# Changing a nanobody against an Imm45 family immunity protein

Target, an Imm45 family immunity protein from Acinetobacter: MNWSKLVDNPNIRIQRGMLFKFEKKYPFKEEVIMMTCEEGFNPFGLGLISLTGAQAGDNMYTLFPNEATRNGLMSKSLIENWNEWVYPNCNINEVMIHEGLSAHEL

Starting nanobody, numbered sequentially: QVQLQESGGGLVQAGGSLRLSCAASGSISSLIRAGWYRQAPGKQREFVAISINRYTSYAGSVKGRFTISRDNAKNTVYLQMNSLEPEDTAVYYCNVPDPFDSYWGQGTQVTVSA

Every structure and outcome here is a computed prediction, not a laboratory measurement.

## 1. Positions 32, 98 and 100

Binder Ile32 touches target Thr62, Asp98's backbone hydrogen-bonds to target Gln55, and Phe100 nestles among target Phe22, Glu23, Lys24, Glu30, Glu31, Val32 and Tyr87. Is a candidate with threonine, leucine and tryptophan in their respective places affinity-enhancing, affinity-reducing or neutral?

Prediction: Strongly affinity-reducing. No reliable pose emerges, and no single change can be blamed. The starting design remains the parent, the best so far.

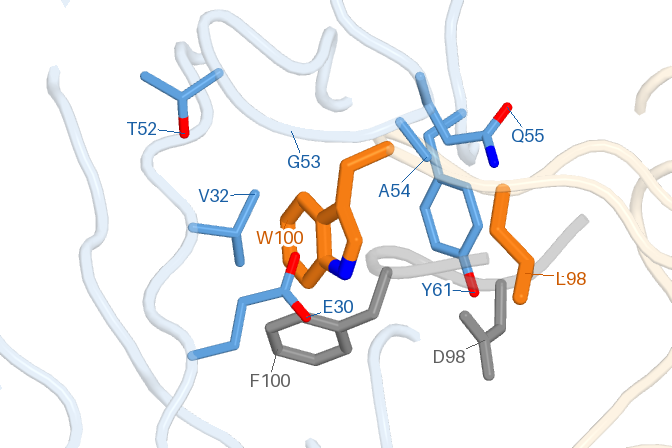
Tryptophan and leucine in place of Phe100 and Asp98 near target Val32 and Gln55, with old side chains gray, new ones orange and target residues blue. Each close-up shows one of several predicted models, with close polar atoms joined by dashes; the description keeps to bonds found in a majority of the models.

## 2. Position 99

In the binder's CDR3 loop, Pro99 rests against target Phe22, Met34, Tyr61 and Tyr87. Does methionine in its place raise binding?

Prediction: It doesn't; it lowers it sharply, leaving the pose uncertain. This hydrophobic pocket probably suits proline's compact ring, which also stiffens the loop.

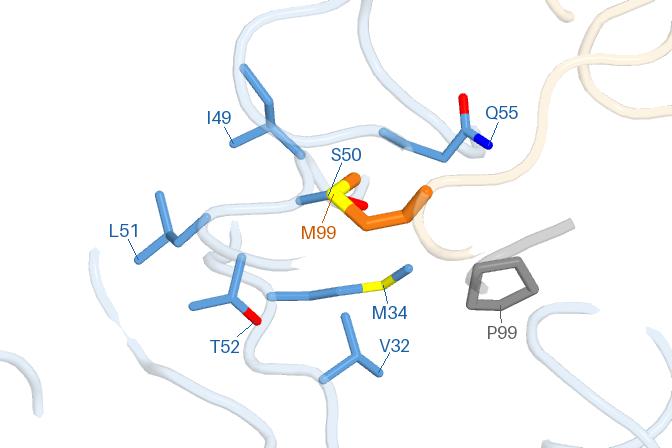
Methionine in place of Pro99, near target Val32 and Met34.

## 3. Positions 55 and 100

What happens to binding with leucine in place of both Tyr55, which has no steady contact, and Phe100, which lies against target Phe22 and Val32?

Prediction: Binding decreases greatly. No dependable pose shows why, though losing Phe100's extensive packing is a plausible cause.

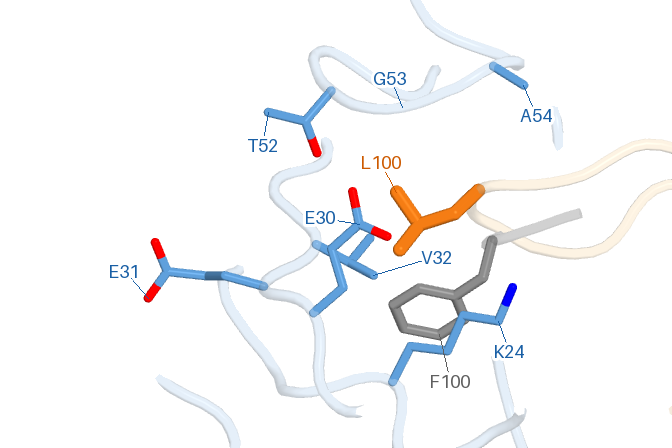
Leucine in place of Phe100, near target Lys24 and Val32.

## 4. Position 55

Does lysine in place of Tyr55, a CDR2 residue without a steady partner, make this binder stickier?

Prediction: Yes, stickier. Lys55 forms a salt bridge with target Glu39, lies against Leu63 and hydrogen-bonds to Asn66. The charge pairing likely outweighs the contacts lost from binder Ile52 to target Asn59 and binder Arg54 to target Asn66. This candidate becomes the parent.

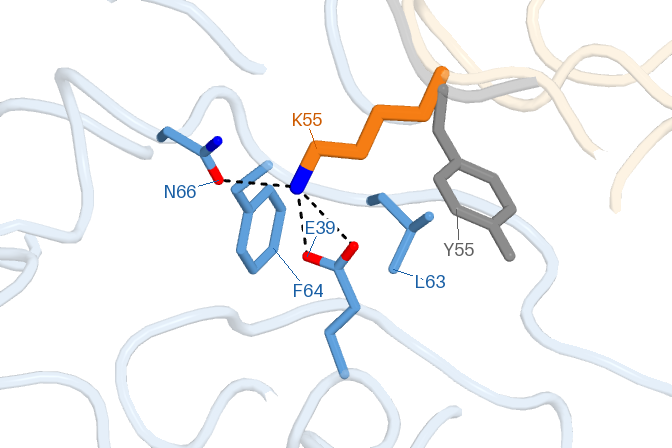
Lysine in place of Tyr55, near target Glu39, Leu63 and Asn66.

## 5. Positions 31 and 53

Binder Leu31 has no steady contact, while Asn53 hydrogen-bonds to target Leu63's backbone. With alanine in place of Leu31 and tyrosine in place of Asn53, does the candidate retain less affinity than the parent?

Prediction: No, it holds more. Ala31 touches target Trp85, and its backbone hydrogen-bonds to Thr62 and Leu63. Tyr53 covers target Leu63, Pro65 and Asn66, hydrogen-bonding to Asn66's backbone and Glu67. A closer CDR1 approach, the broad ring or both may help. Both changes carry forward.

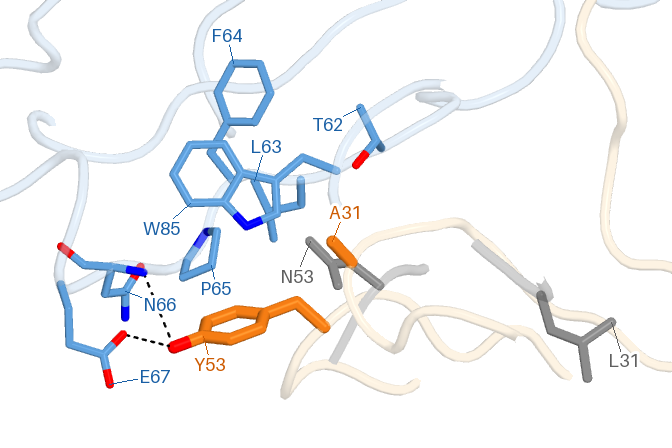
Tyrosine and alanine in place of Asn53 and Leu31, near target Leu63, Pro65 and Trp85.

## 6. Positions 32, 97 and 101

Binder Ile32 touches target Tyr61 and Trp85, Pro97 touches target Gln55 and Tyr61, and Asp101 pairs with target Lys24. Built with leucine, alanine and serine in their respective places, would the candidate beat the parent?

Prediction: Most likely, yes. Leu32 adds packing against target Val86 and a backbone hydrogen bond to Tyr61, while binder Ser30 engages target Tyr61, Tyr87 and Pro88. Ala97 and Ser101 only graze the target. A reseated CDR1 may outweigh losing the salt bridge and some earlier CDR1 contacts. All three changes are kept.

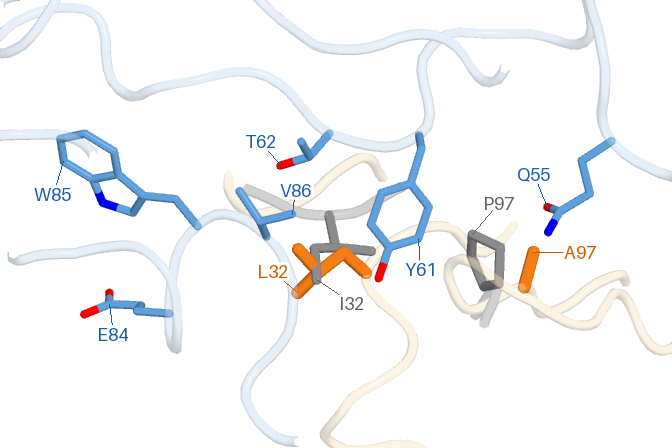
Leucine and alanine in place of Ile32 and Pro97, near target Gln55, Tyr61 and Val86.

## 7. Positions 55, 99 and 100

Binder Lys55 pairs with target Glu39, while Pro99 and Phe100 both contact target Phe22 and Tyr87. Is putting leucine, tyrosine and aspartate in their respective places affinity-enhancing, affinity-reducing or neutral?

Prediction: Strongly affinity-reducing, with no trustworthy pose. A lost salt bridge, a crowded pocket and a negative charge near target glutamates could each contribute.

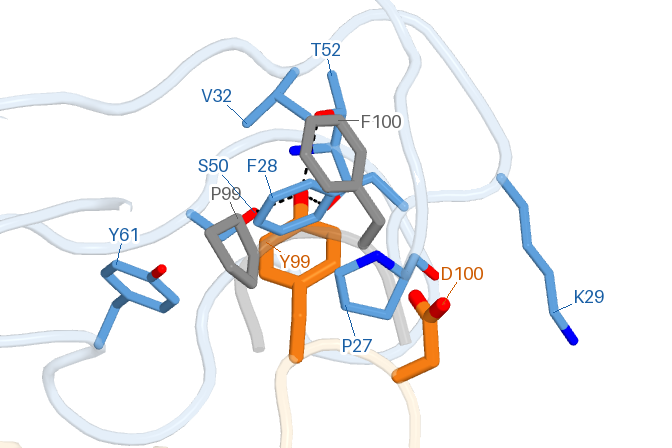
Tyrosine and aspartate in place of Pro99 and Phe100, near target Val32 and Tyr61.

## 8. Positions 50, 98 and 102

Binder Ile50 brushes target Asn59, Asp98's backbone bonds to target Gln55, and Ser102 grazes that same glutamine. Does putting leucine, tyrosine and glutamate in their respective places raise binding?

Prediction: It doesn't; it lowers it greatly. The pose is unresolved, and the modest original contacts don't explain so large a loss.

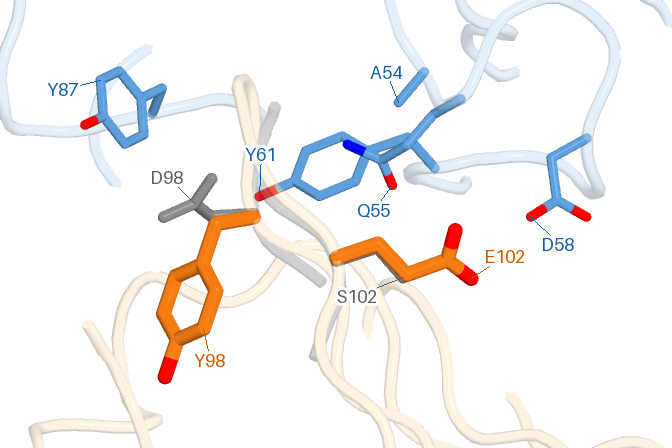
Glutamate and tyrosine in place of Ser102 and Asp98, near target Gln55 and Asp58.

## 9. Positions 33, 55 and 100

Binder Arg33 and Lys55 pair with target Asp58 and Glu39, and Phe100 lies against target Phe22. What happens with asparagine in place of both Arg33 and Lys55, and leucine in place of Phe100?

Prediction: Binding decreases steeply, and the binder has no clear placement. Removing salt bridges and aromatic packing together probably leaves too little to anchor it.

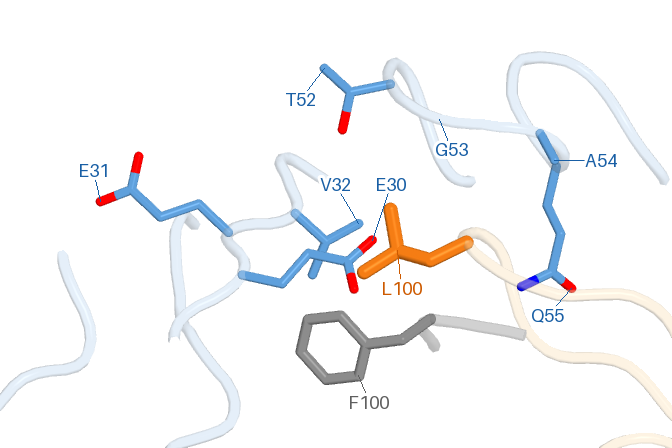
Leucine in place of Phe100, near target Glu30 and Val32.

## 10. Positions 54, 98 and 100

Binder Arg54 pairs with target Glu67, Asp98's backbone bonds to target Gln55, and Phe100 contacts target Val32 and its neighbors. Do glycine, glutamine and valine in their respective places make the binder stickier?

Prediction: No, far less sticky. Without a credible pose the cause is uncertain, though valine probably cannot cover the surface the ring does.

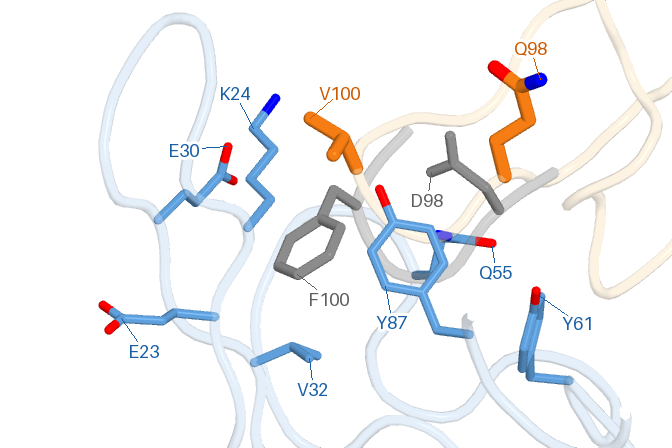
Valine and glutamine in place of Phe100 and Asp98, near target Val32 and Gln55.

## 11. Positions 54 and 100

With glutamate in place of Arg54, target Glu67's partner, and alanine in place of Phe100, which touches target Phe22 and Tyr87, does the candidate retain less affinity?

Prediction: Yes, much less, and no convincing pose appears. Repulsion from target Glu67 and lost aromatic packing are both possible causes.

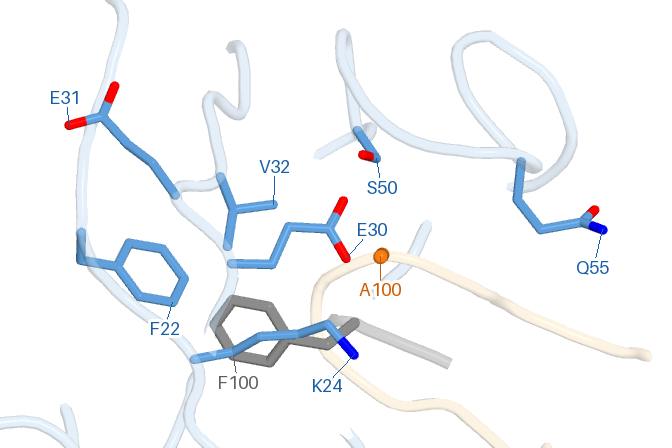
Alanine in place of Phe100, near target Phe22 and Val32.

## 12. Positions 33 and 98

Binder Arg33 pairs with target Asp58 and contacts Gln55, Asn59 and Tyr61; binder Asp98's backbone bonds to target Gln55. Would a candidate with asparagine in place of Arg33 and phenylalanine in place of Asp98 beat the parent?

Prediction: Probably not; it would fall far short. Its pose is unclear. Short, neutral asparagine likely cannot reproduce arginine's network, though the added ring may also interfere.

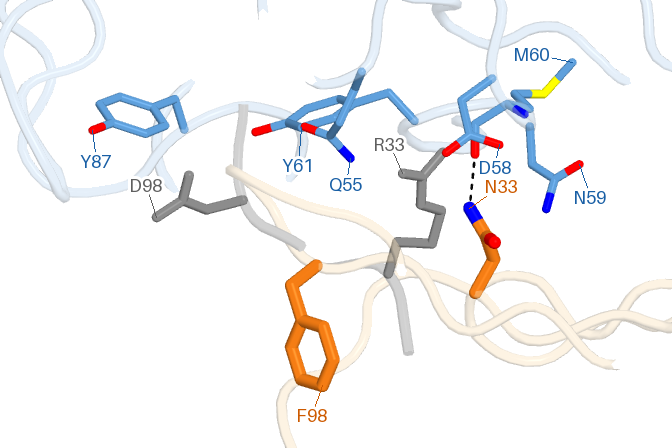
Asparagine and phenylalanine in place of Arg33 and Asp98, near target Gln55 and Asp58.

## 13. Positions 32 and 99

Binder Leu32 touches target Tyr61, Trp85 and Val86, and Pro99 occupies the pocket by target Met34. Is valine in place of Leu32, with aspartate in place of Pro99, affinity-enhancing, affinity-reducing or neutral?

Prediction: Strongly affinity-reducing, with no settled pose. Burying a charge in that hydrophobic pocket is probably costly, and valine's share is unknown.

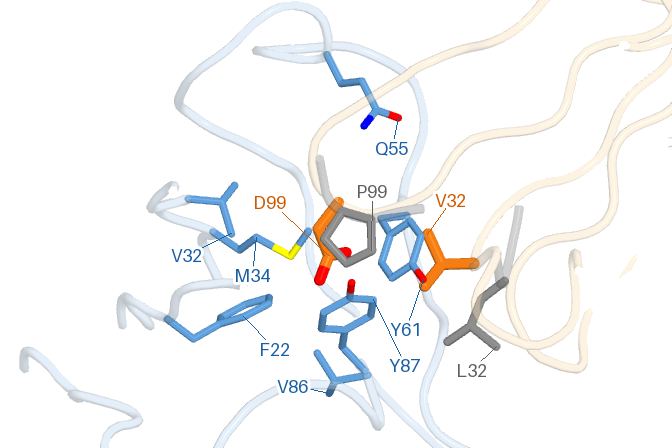
Aspartate and valine in place of Pro99 and Leu32, near target Met34 and Val86.

## 14. Position 32

Does phenylalanine in place of Leu32, which sits against target Tyr61, Trp85 and Val86, raise binding?

Prediction: It doesn't; it lowers it. Phe32 touches target Tyr87 instead, and both it and binder Ser30 lose their backbone bonds to target Tyr61. The ring seems too bulky, shifting CDR1 in a way that new contacts nearby don't repay.

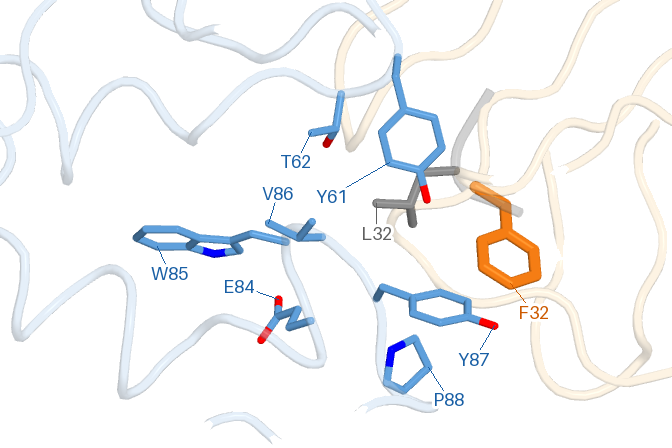
Phenylalanine in place of Leu32, near target Tyr61, Trp85 and Tyr87.

## 15. Position 54

What happens to binding with phenylalanine in place of Arg54, which forms a salt bridge with target Glu67?

Prediction: Binding decreases greatly. Phe54 settles against target Leu63, Phe64 and Pro65, but the salt bridge goes, and binder Arg33, Ile52 and Lys55 lose contacts. The ring may gain its packing by pulling its neighbors out of position.

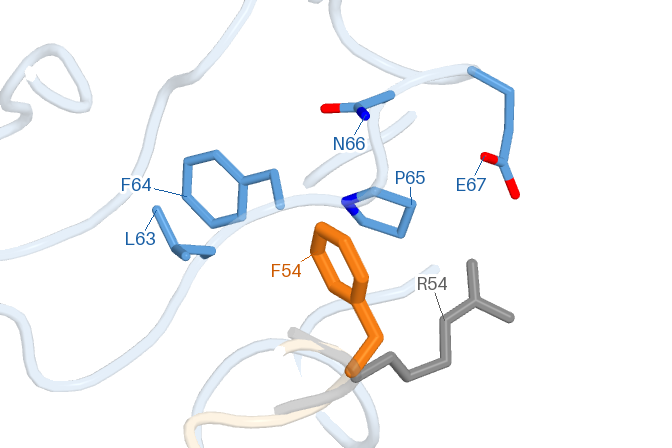
Phenylalanine in place of Arg54, near target Leu63, Pro65 and Glu67.

## 16. Positions 31 and 99

Binder Ala31 skims target Tyr61, while Pro99 contacts target Phe22, Met34, Tyr61 and Tyr87. Do phenylalanine in place of Ala31 and valine in place of Pro99 make the binder stickier?

Prediction: No, far less sticky. Phe31 finds no steady partner, Val99 gains a backbone bond to target Gln55 but misses Met34, and binder Ser30 loses its hold. Either change could be disturbing the fit.

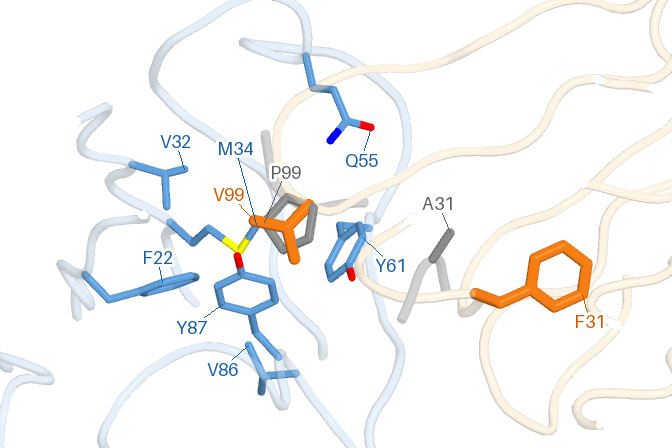
Valine and phenylalanine in place of Pro99 and Ala31, near target Met34 and Tyr61.

## 17. Positions 30 and 53

Binder Ser30 contacts target Tyr61, Tyr87 and Pro88; binder Tyr53 lies on target Pro65, Glu84 and Trp85, hydrogen-bonding to Glu84. With phenylalanine in place of both, does the candidate retain less affinity?

Prediction: No, it retains about the same. The contacts persist except for the bond to target Glu84, suggesting that neither hydroxyl is essential. The parent is unchanged.

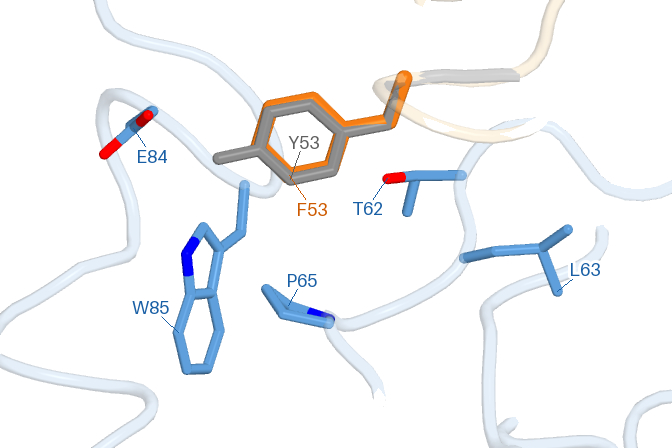
Phenylalanine in place of Tyr53, near target Pro65, Glu84 and Trp85.

## 18. Positions 54 and 57

Built with glutamine in place of Arg54, target Glu67's partner, and phenylalanine in place of Ser57, which has no steady contact, would the candidate beat the parent?

Prediction: Most likely, yes. Gln54 only brushes target Pro65 and Glu84, while Phe57 rests on target Leu63. The new hydrophobic contact may explain the gain, though neither change is tested alone. The salt bridge appears dispensable here, and both changes are kept.

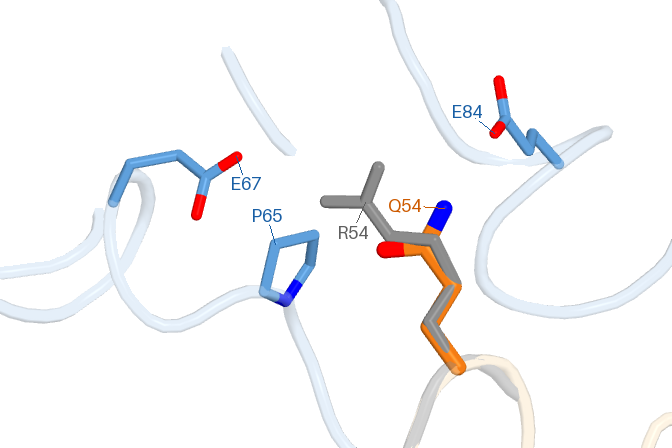
Glutamine in place of Arg54, near target Pro65, Glu67 and Glu84.

## 19. Positions 30 and 100

Binder Ser30 touches target Tyr87 and Pro88, and Phe100 fills the site around target Phe22 and Val32. Is glycine in place of Ser30, with serine in place of Phe100, affinity-enhancing, affinity-reducing or neutral?

Prediction: Affinity-reducing. Gly30 keeps only the backbone bond to target Tyr61. Ser100 hydrogen-bonds to target Lys24 and Glu30 and, backbone to backbone, to Ala54 and Gln55, while binder Asp98 switches to target Lys24. These polar contacts apparently cannot replace the packing lost at both positions.

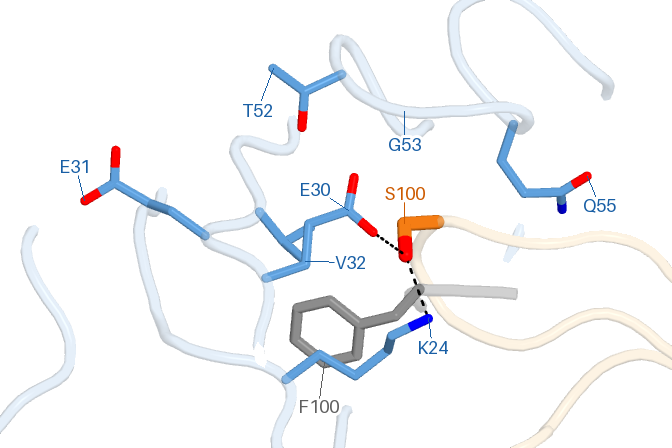
Serine in place of Phe100, near target Lys24, Glu30 and Gln55.

## What does this target want from a binder?

Candidate 18 is the best overall, predicted to bind far better than the start. It carries Ala31, Leu32, Tyr53, Gln54, Lys55, Phe57, Ala97 and Ser101: QVQLQESGGGLVQAGGSLRLSCAASGSISSALRAGWYRQAPGKQREFVAISIYQKTFYAGSVKGRFTISRDNAKNTVYLQMNSLEPEDTAVYYCNVADPFSSYWGQGTQVTVSA

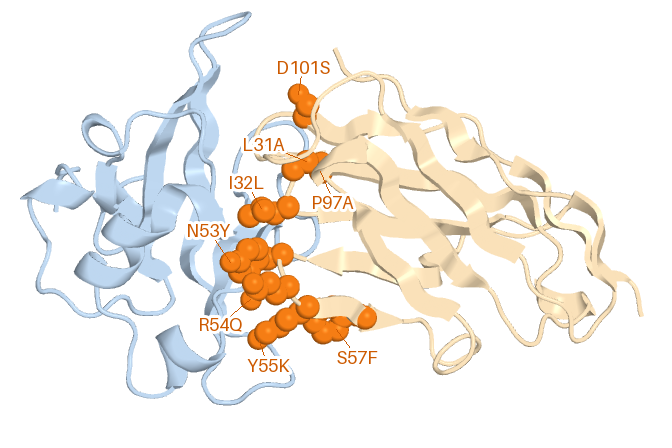
The final complex, target pale blue and binder pale orange, with side chains that differ from the start as orange spheres.

In CDR3, the predictions favor compact Pro99 in the target's Phe22, Met34, Tyr61 and Tyr87 pocket, with aromatic Phe100 beside it and Asp98's backbone on target Gln55. Every candidate replacing any of the three fares worse, although only Pro99 is changed alone.

In CDR1, they favor a small residue at 31, leucine at 32 against target Tyr61, Trp85 and Val86, and backbone bonds to that tyrosine. Positive charges suit the target's acidic spots, with binder Arg33 facing target Asp58 and binder Lys55 facing target Glu39. Elsewhere in CDR2, they favor an aromatic ring at 53 and phenylalanine at 57 together with glutamine at 54.

They disfavor phenylalanine at 32 or 54, and more generally new contacts that come at the expense of a loop's existing fit.